A nanobody for a WXG100 family protein

A tryptophan on one of the target's helices stands out at this site, its broad aromatic ring flanked by charged residues, with a proline-rich loop nearby. The target is a WXG100 family type VII secretion target from Microbacterium, and the binder is a nanobody.

Target sequence: MPHHVPPPDPVYGASDAWIADLVTSAIVIVREVVADLQVSVAALSALESRVSWEGPAARAFRSRADQLCGSGIQSADSLGAALDDLRTVRDRVWVILGDGGHG

Starting nanobody: EVQLVESGGGLVQTGDSLRLSCAASGSIFDDDPMAWFRQAPGKQRELVARVLSGGGTNYADFAKVRFTISRDTAKQTVYLQMSSLRPEDTAVYYCAVLIGGWQYWGQGTQVTVSS

Folding the sequences together gives this model.
């Protein structure tokens, strides 16, 4: 157990805590969705690169896989921008309302 | 679990410079905002500086000119570069991180500035 470490403080009073909870929950959810999309795109891309046969079916698969990867990348980018906006809101709320030194 | 360990404090003379470090470990993301606070004897703990997501910074008025906060995300470390130190800067300096509406603290590092 570290000695002299102050215990963690809630940053917000009870009347403001719901805002922090909402923003924090949104950040967690969007971060997880972005990570899941990135994993899915990587997995599809890896599968595409391991396809070694030729012919019309292979070409159709690669064409559809390319389309899905592109859509997934675009979605991850859009959600990443939303995540940045949420982080900005969290930071602004902390600057305006946060004060761990004032009990 | 979150752990913050400050270092770099010590006894210095008026006009000296000093760099504080805060090593962070545990369940911390690169985008979790971090801060330095200080507490002088008999006084309330006060903000010195914040480093926010995206690298933006926020300083207390007394710190704007003389202090610089920075972050090395690869090392999960936050720094406070202090220059032109004054006896009034004598305090225990605490690192903090905001996670889920909570400020988590380190143990602090003592900075003492003699005249």
């Amino acid at each position: 157990m570290p000695h002299h470490v102050p215990p963690p403080d809630p940053v917000y009073g009870a009347s403001d805590a719901w805002i922090a909870d909402l923003v924090t929950s949104a950040i967690v959810i969007v971060r997880e969705v972005v990570a899941d999309l990135q994993v899915s795109v990587a997995a599809l891309s890896a599968l595409e690169s391991r396809v070694s046969w030729e012919g019309p079916a292979a070409r159709a698969f690669r064409s559809r896989a390319d389309q899905l990867c592109g859509s997934g990348i675009q979605s991850a980018d859009s959600l990443g921008a939303a995540l940045d906006d949420l982080r900005t809101v969290r930071d602004r709320v902390w600057v305006i309302l946060g004060d761990g030194g004032h009990g | 679990e979150v752990q913050l360990v400050e270092s770099g404090g010590g006894l210095v003379q008026t006009g000296d410079s000093l760099r504080l470090s805060c090593a962070a470990s545990g369940s911390i993301f690169d985008d979790d905002p971090m801060a330095w606070f200080r507490q002088a004897p008999g006084k309330q703990r006060e903000l010195v500086a914040r480093v926010l997501s995206g690298g933006g910074t926020n300083y207390a008025d007394f710190a704007k000119v003389r202090f610089t906060i920075s972050r090395d995300t690869a090392k999960q470390t936050v720094y406070l570069q202090m220059s032109s130190l004054r006896p009034e800067d004598t305090a225990v300096y605490y690192c903090a991180v905001l996670i889920g509406g909570w400020q988590y603290w380190g143990q602090g590092t003592q900075v003492t500035v003699s005249s």

All structures and binding outcomes here are computed, with each verdict drawn from a predicted interface and none from a measurement. Residues are numbered sequentially along each chain, without an antibody numbering scheme. Every swap is made in the binder, and each trial is compared with the reference, the best design up to that point.

1. What happens with leucine in place of Asp31 and tryptophan in place of Leu98? In CDR1, Asp31 forms salt bridges with the target's Arg31 and Arg87 and a backbone hydrogen bond to Arg90. In CDR3, Leu98 lies against the target's Arg90 and Trp94. The variant is predicted to bind much more weakly, and its position on the target is uncertain. Lost charge pairing or crowding by the new ring could be responsible.

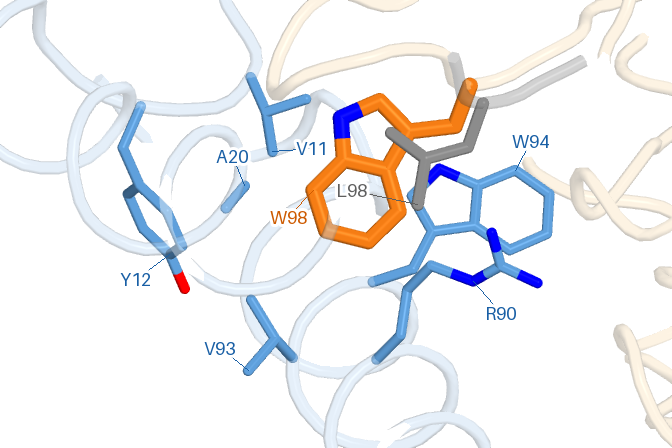
Tryptophan in place of Leu98 near the target's Arg90 and Trp94, with the old side chain gray, the new one orange and target residues blue. Only one of the repeated predictions is pictured each time, with dashes for its possible hydrogen bonds; a bond that most other predictions lack is treated as absent in the text.

2. What does serine do in place of Gly101? This CDR3 glycine meets the target's Val11 through a hydrogen bond between backbones. The design is predicted to bind more tightly and becomes the reference. Serine keeps that bond, touches the target's Tyr12 and Ala17, and hydrogen-bonds to Asp21 through both backbone and side chain, while the binder's Leu98 loses touch with Arg90. A small hydroxyl group probably suits the acidic partner without crowding the loop.

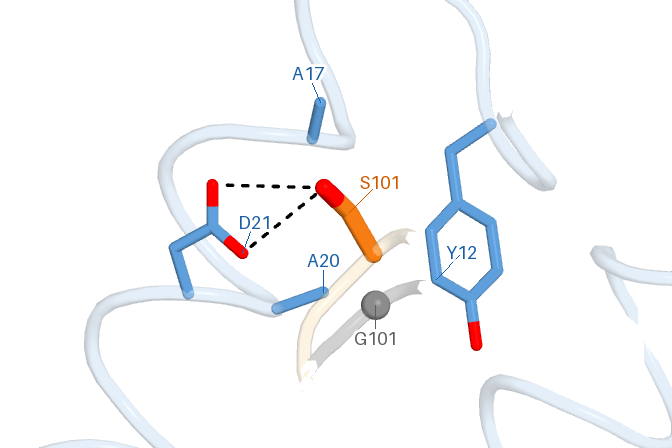
Serine in place of Gly101, with the target's Tyr12, Ala17, Ala20 and Asp21.

3. How does CDR1 respond to valine in place of Ile28 and leucine in place of Phe29? Ile28 has no lasting contact with the target, and Phe29 rests against the target's Arg31. Predicted binding is tighter, so both swaps join Ser101 in the reference. Val28 still makes no steady contact, and Leu29 stays against Arg31. The binder's Asp30 gains a salt bridge to that arginine, while Ser101 loses contact with Tyr12. Smaller side chains may let the loop settle closer, though neither swap can be credited alone.

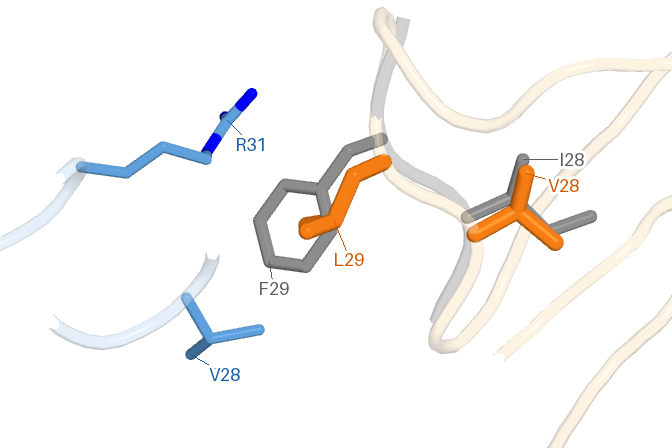
Valine in place of Ile28 and leucine in place of Phe29, with the target's Val28 and Arg31.

4. What about arginine in place of Asp30 and proline in place of Ser53? Asp30 pairs with the target's Arg31. Ser53, in CDR2, touches the target's Arg87 and hydrogen-bonds to Asp91 through backbone and side chain. The pair is predicted to bind far more weakly, with no reliable placement. Either swap could explain this: arginine brings like charges together, and proline has neither a hydroxyl nor a backbone hydrogen to donate.

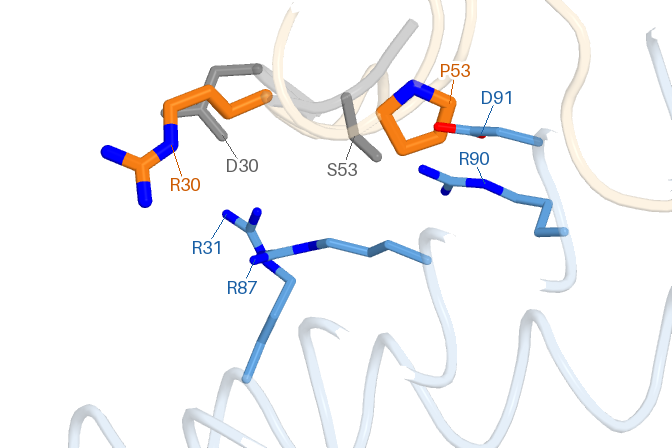
Arginine in place of Asp30 and proline in place of Ser53, laid onto the reference pose by the target's Arg31, Arg87 and Asp91.

5. How does tyrosine fare in place of Arg50? In the reference, this CDR2 arginine lies along the target's Trp94 and Val95 and forms a salt bridge with Asp99. Modelled binding is much weaker, and the complex has no dependable arrangement. Arginine probably does two jobs, offering a long stem to the hydrophobic residues and a positive tip to the acid. A neutral ring cannot do both.

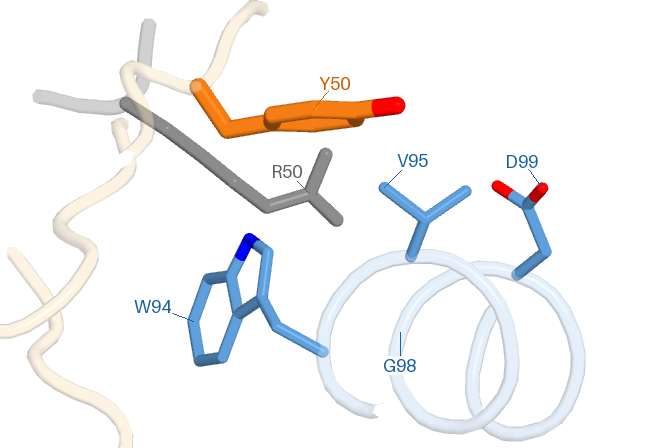
Tyrosine in place of Arg50, with the target's Trp94, Val95, Gly98 and Asp99.

6. What follows from lysine in place of Leu52? This CDR2 leucine nestles against the target's Asp91, Trp94 and Val95. The variant is expected to bind far more weakly, and its pose is unresolved. Although lysine could in principle pair with Asp91, the spot is largely hydrophobic and probably suits a branched, nonpolar side chain better than a charge that needs water.

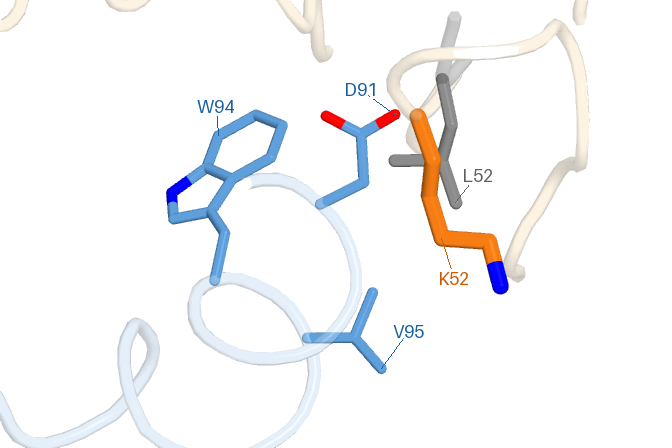
Lysine in place of Leu52, laid onto the reference pose beside the target's Asp91, Trp94 and Val95.

7. And lysine in place of Ser53? The serine sits against the target's Arg87 and hydrogen-bonds to Asp91. Here the prediction is much weaker binding, without a trustworthy pose. Lysine is far longer than serine and would bring a positive charge near the target's arginines. A short hydrogen-bonding group seems a better match for Asp91 than a long, oppositely charged one.

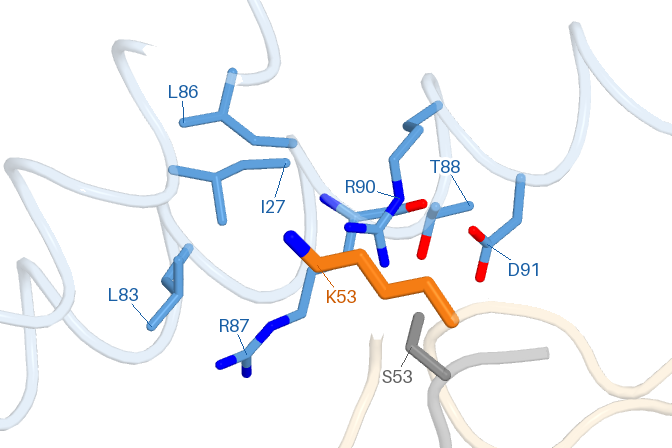
Lysine in place of Ser53, laid onto the reference pose among the target's Arg87, Arg90 and Asp91.

8. What changes with phenylalanine in place of Asp31? The aspartate pairs with the target's Arg31 and Arg87, and its backbone bonds to Arg90. The design is predicted to bind much more weakly. Phenylalanine still lies against Arg87 and keeps the backbone bond, but the salt bridges disappear and the binder's Pro33 loses contact with the target's Asp91. This points to the negative charge as the valuable feature of position 31.

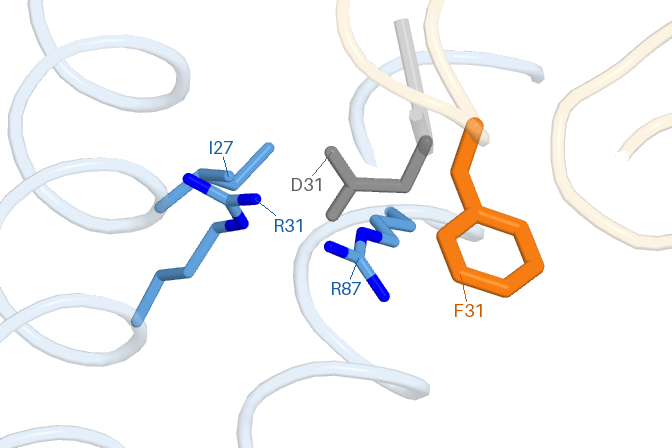
Phenylalanine in place of Asp31, with the target's Ile27, Arg31 and Arg87.

9. How does CDR3 take lysine in place of Leu98 and leucine in place of Gln103? Leu98 now touches the target's Val11 and Trp94. Gln103 hydrogen-bonds to Trp94 and pairs its backbone with that of the target's Asp9. Computed binding is far weaker, and no pose is convincing. One swap puts a charge against nonpolar groups and the other removes a polar partner for the tryptophan, so either or both may be at fault.

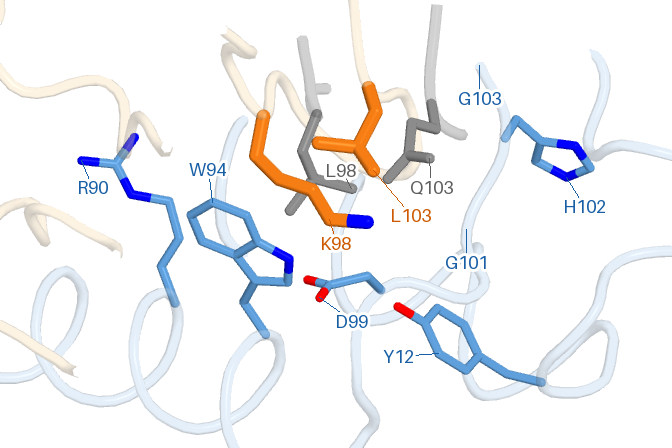
Lysine in place of Leu98 and leucine in place of Gln103, with the target's Tyr12, Arg90 and Trp94.

10. What is the effect of glycine in place of Pro33? The ring of this CDR1 proline fits against the target's Arg90, Asp91 and Trp94. The variant is predicted to bind much more weakly and cannot be placed with confidence. Glycine takes away that contact surface and loosens the backbone, which may also unsettle the neighboring aspartates that face the target's arginines.

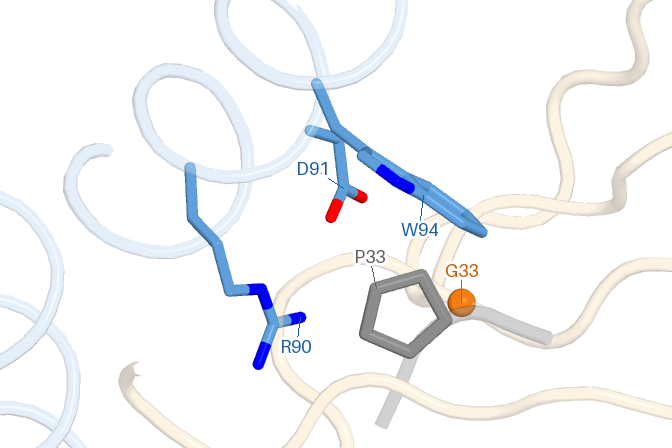
Glycine in place of Pro33, laid onto the reference pose next to the target's Arg90, Asp91 and Trp94.

11. What comes of tryptophan in place of Arg50 and asparagine in place of Trp102? Arg50 spans the target's Trp94, Val95 and Asp99, while Trp102 in CDR3 covers the target's Pro8, Asp9 and Pro10. Much weaker binding is predicted, with the pose left in doubt. Like tyrosine, tryptophan cannot form the salt bridge at position 50, and asparagine gives up an aromatic face of the kind prolines favor. Their shares of the loss cannot be separated.

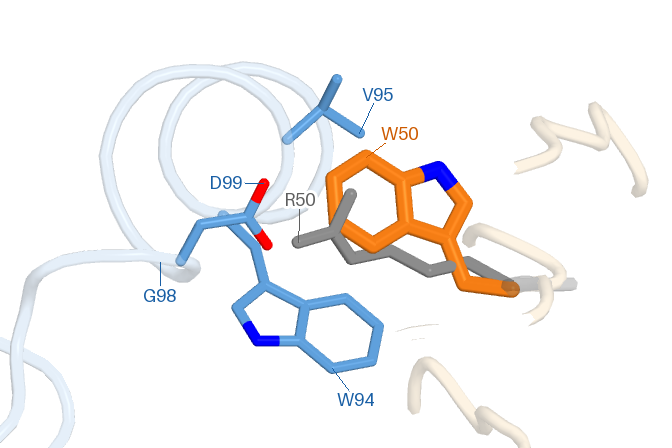
Tryptophan in place of Arg50, laid onto the reference pose near the target's Trp94, Val95 and Asp99.

12. Where do isoleucine in place of Ala35 and histidine in place of Gly100 lead? Ala35, at the end of CDR1, touches the target's Trp94, and the backbone of Gly100 in CDR3 hydrogen-bonds to the target's Thr24. The design is expected to bind far more weakly and has no settled pose. Both swaps add bulk where a very small residue meets the target, so crowding is plausible at either site.

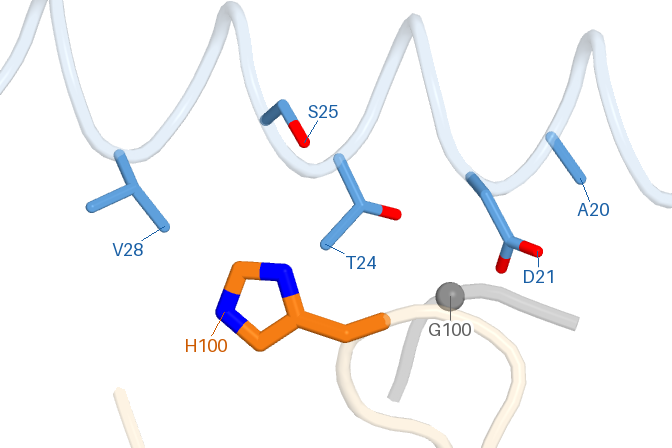
Histidine in place of Gly100, laid onto the reference pose by the target's Ala20, Asp21 and Thr24.

13. What if glutamate stands in place of both Pro33 and Leu98? Each touches the target's Trp94, with Pro33 also meeting Arg90 and Asp91, and Leu98 meeting Val11. Predicted binding is far weaker, and the arrangement is unclear. Despite the nearby Arg90, the likely cost is replacing nonpolar cover for the tryptophan with charges, one of them close to Asp91. Losing the proline may be enough, as the glycine swap suggests.

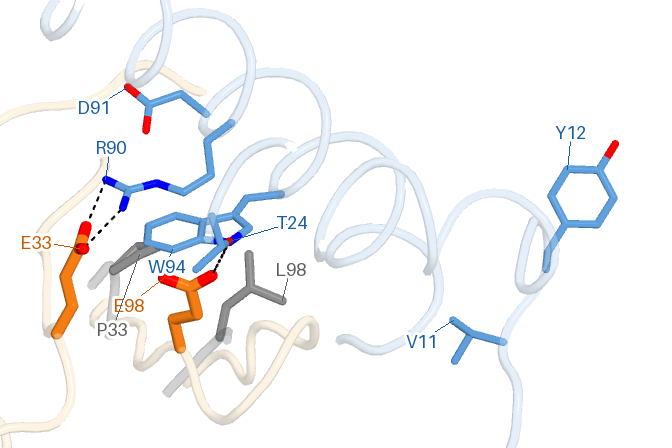
Glutamate in place of Pro33 and Leu98, with the target's Val11, Arg90, Asp91 and Trp94.

14. How does arginine do in place of Ser101? The serine touches the target's Ala17, hydrogen-bonds to Asp21 and pairs backbones with Val11. This variant is predicted to bind more weakly. Arginine keeps the Val11 and Ala17 contacts, reaches Tyr12 and forms a salt bridge with Asp21, but serine's hydrogen bonds to Asp21 are gone. Elsewhere, the binder's Leu29 and Asp30 let go of the target's Arg31, and Ser53 leaves Arg87. The long side chain may shift the whole nanobody, costing more than the local gain is worth.

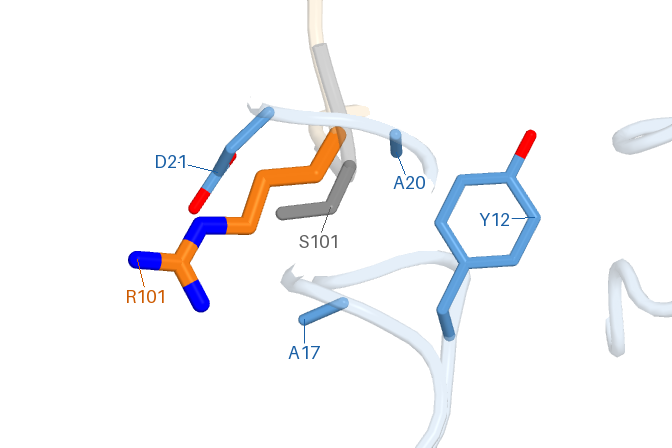
Arginine in place of Ser101, with the target's Tyr12, Ala17, Ala20 and Asp21.

15. What does tryptophan bring in place of Asp31? The aspartate bridges the target's Arg31 and Arg87 and makes a backbone bond to Arg90. Binding is modelled as much weaker. Tryptophan retains the Arg87 contact and the backbone bond, and the binder's Ser101 regains Tyr12. However, the salt bridges of positions 30 and 31 are lost, along with the binder's Pro33 contact to Asp91 and its Asn58 contact to Val95. As with phenylalanine, a ring against arginine appears to be a poor substitute for an opposite charge.

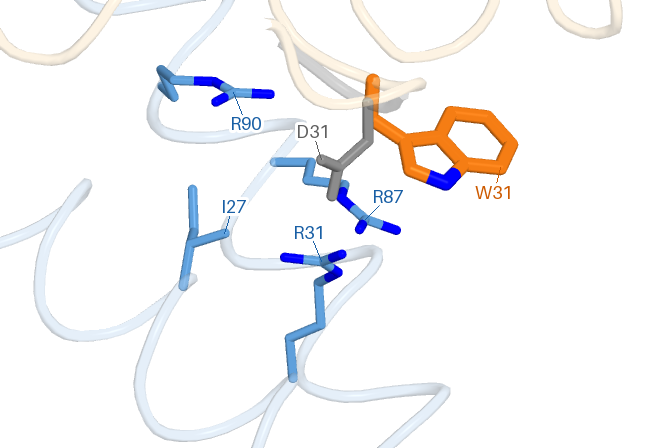
Tryptophan in place of Asp31, with the target's Ile27, Arg31, Arg87 and Arg90.

16. What results from arginine in place of Asp32 and phenylalanine in place of Leu98? Asp32, in CDR1, forms a salt bridge with the target's Arg90, and Leu98 contacts Val11 and Trp94. The pair is predicted to bind far more weakly, with no credible pose. Reversing the charge probably turns attraction into repulsion, though the larger ring at position 98 may also fit badly.

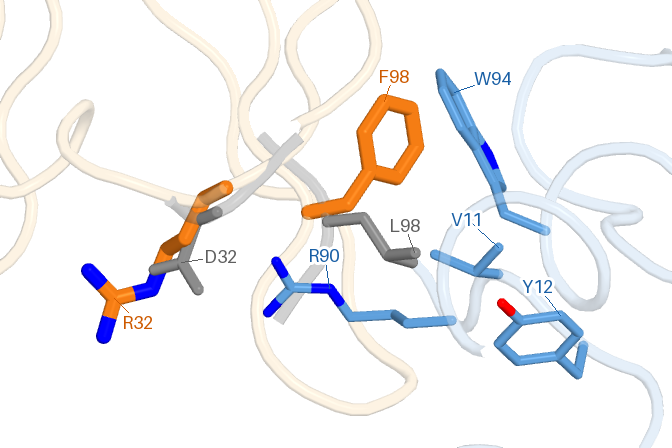
Arginine in place of Asp32 and phenylalanine in place of Leu98, with the target's Val11, Arg90 and Trp94.

17. How about aspartate in place of Ser101? Serine lies by the target's Ala17 and hydrogen-bonds to Val11 and Asp21. The design is expected to bind much more weakly, and its placement is unreliable. Aspartate would set a negative charge against Asp21 where serine can donate a hydrogen bond. Taken with the glycine and arginine versions, this suggests a preference for a small, neutral donor.

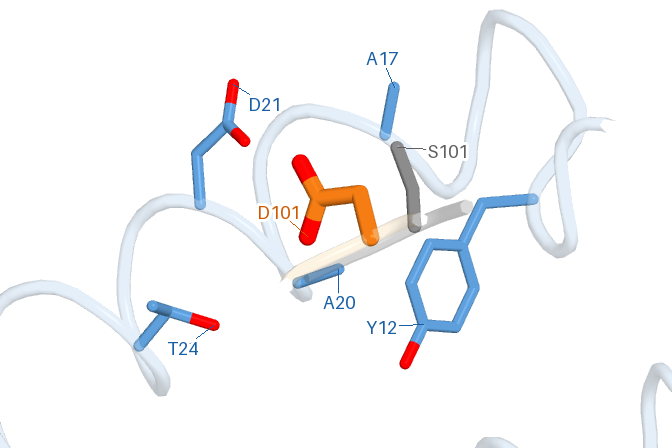
Aspartate in place of Ser101, with the target's Tyr12, Ala17, Asp21 and Thr24.

18. What does histidine in place of Gly100 do on its own? The glycine's backbone hydrogen-bonds to the target's Thr24. Far weaker binding is predicted, with no well-defined pose. The loop probably passes too close to the target's helix to admit a ring, or needs a bend that glycine allows. This swap could account for the outcome of trial 12, leaving the effect of isoleucine at position 35 unknown.

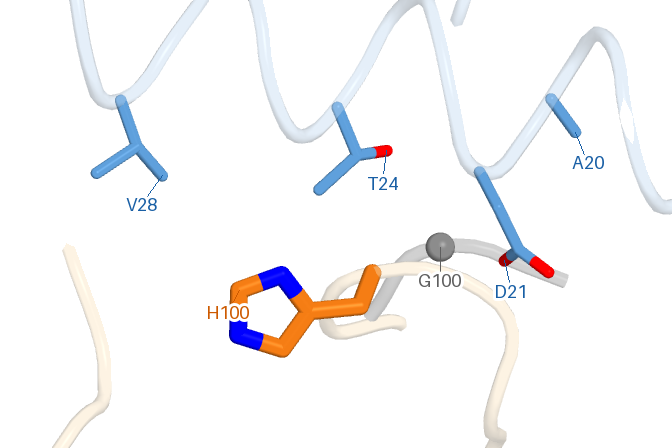
Histidine in place of Gly100, laid onto the reference pose near the target's Ala20, Asp21, Thr24 and Val28.

19. What happens with isoleucine in place of Met34? This CDR1 methionine only grazes the target's Trp94. The variant is predicted to bind much more weakly, and its pose is uncertain. So slight a contact does not explain the result. Methionine may support the loop from inside the nanobody in a way that branched isoleucine cannot.

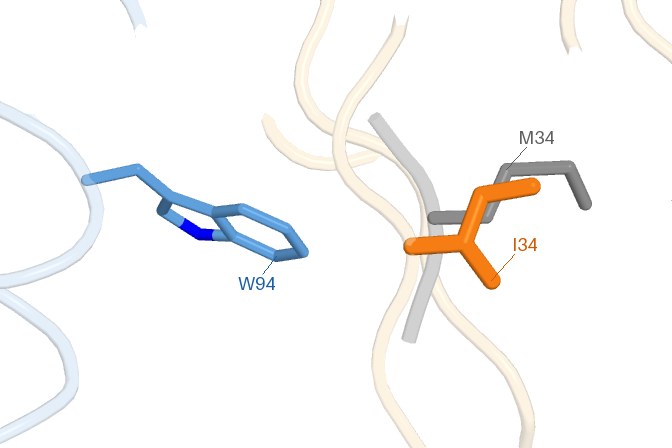
Isoleucine in place of Met34, with the target's Trp94.

The best design is the reference from trial 3, which carries Val28, Leu29 and Ser101. It is predicted to bind much more tightly than the starting nanobody, although confidence in its modelled interface is only moderate.

Final nanobody: EVQLVESGGGLVQTGDSLRLSCAASGSVLDDDPMAWFRQAPGKQRELVARVLSGGGTNYADFAKVRFTISRDTAKQTVYLQMSSLRPEDTAVYYCAVLIGSWQYWGQGTQVTVSS

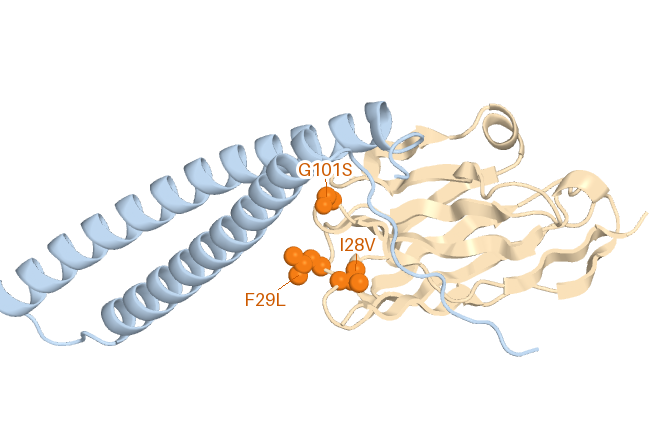
The whole final complex, with the target pale blue, the binder pale orange and the side chains that differ from the start as orange spheres.

So what does this target want from a binder? The predictions favor close, largely nonpolar cover for its Trp94 and Val95, supplied by the binder's Pro33, Ala35, Leu52 and Leu98, with Arg50 lying alongside and reaching the target's Asp99. They favor acids at binder positions 30 to 32, facing the target's Arg31, Arg87 and Arg90, with the clearest evidence for Asp31. Small residues suit the close approaches: Ser53 at the target's Asp91, Ser101 at Asp21 and Gly100 at Thr24. Along the target's proline-rich loop, the modelled interface uses backbone hydrogen bonds from Ser101 and Gln103 and the aromatic faces of Trp102, Tyr104 and Trp105. The roles of Asp30, Asp32, Ala35, Leu98, Trp102 and Gln103 are less certain, since each was changed only alongside another residue, and Tyr104 and Trp105 were never changed.

The predictions argue against aromatic rings at binder positions 31, 50 and 100, lysine at 52 or 53, arginine or aspartate at 101, glycine at 33 and isoleucine at 34. Overall, they favor keeping the existing charge pairs and adding small hydrogen-bonding groups where a partner is within reach.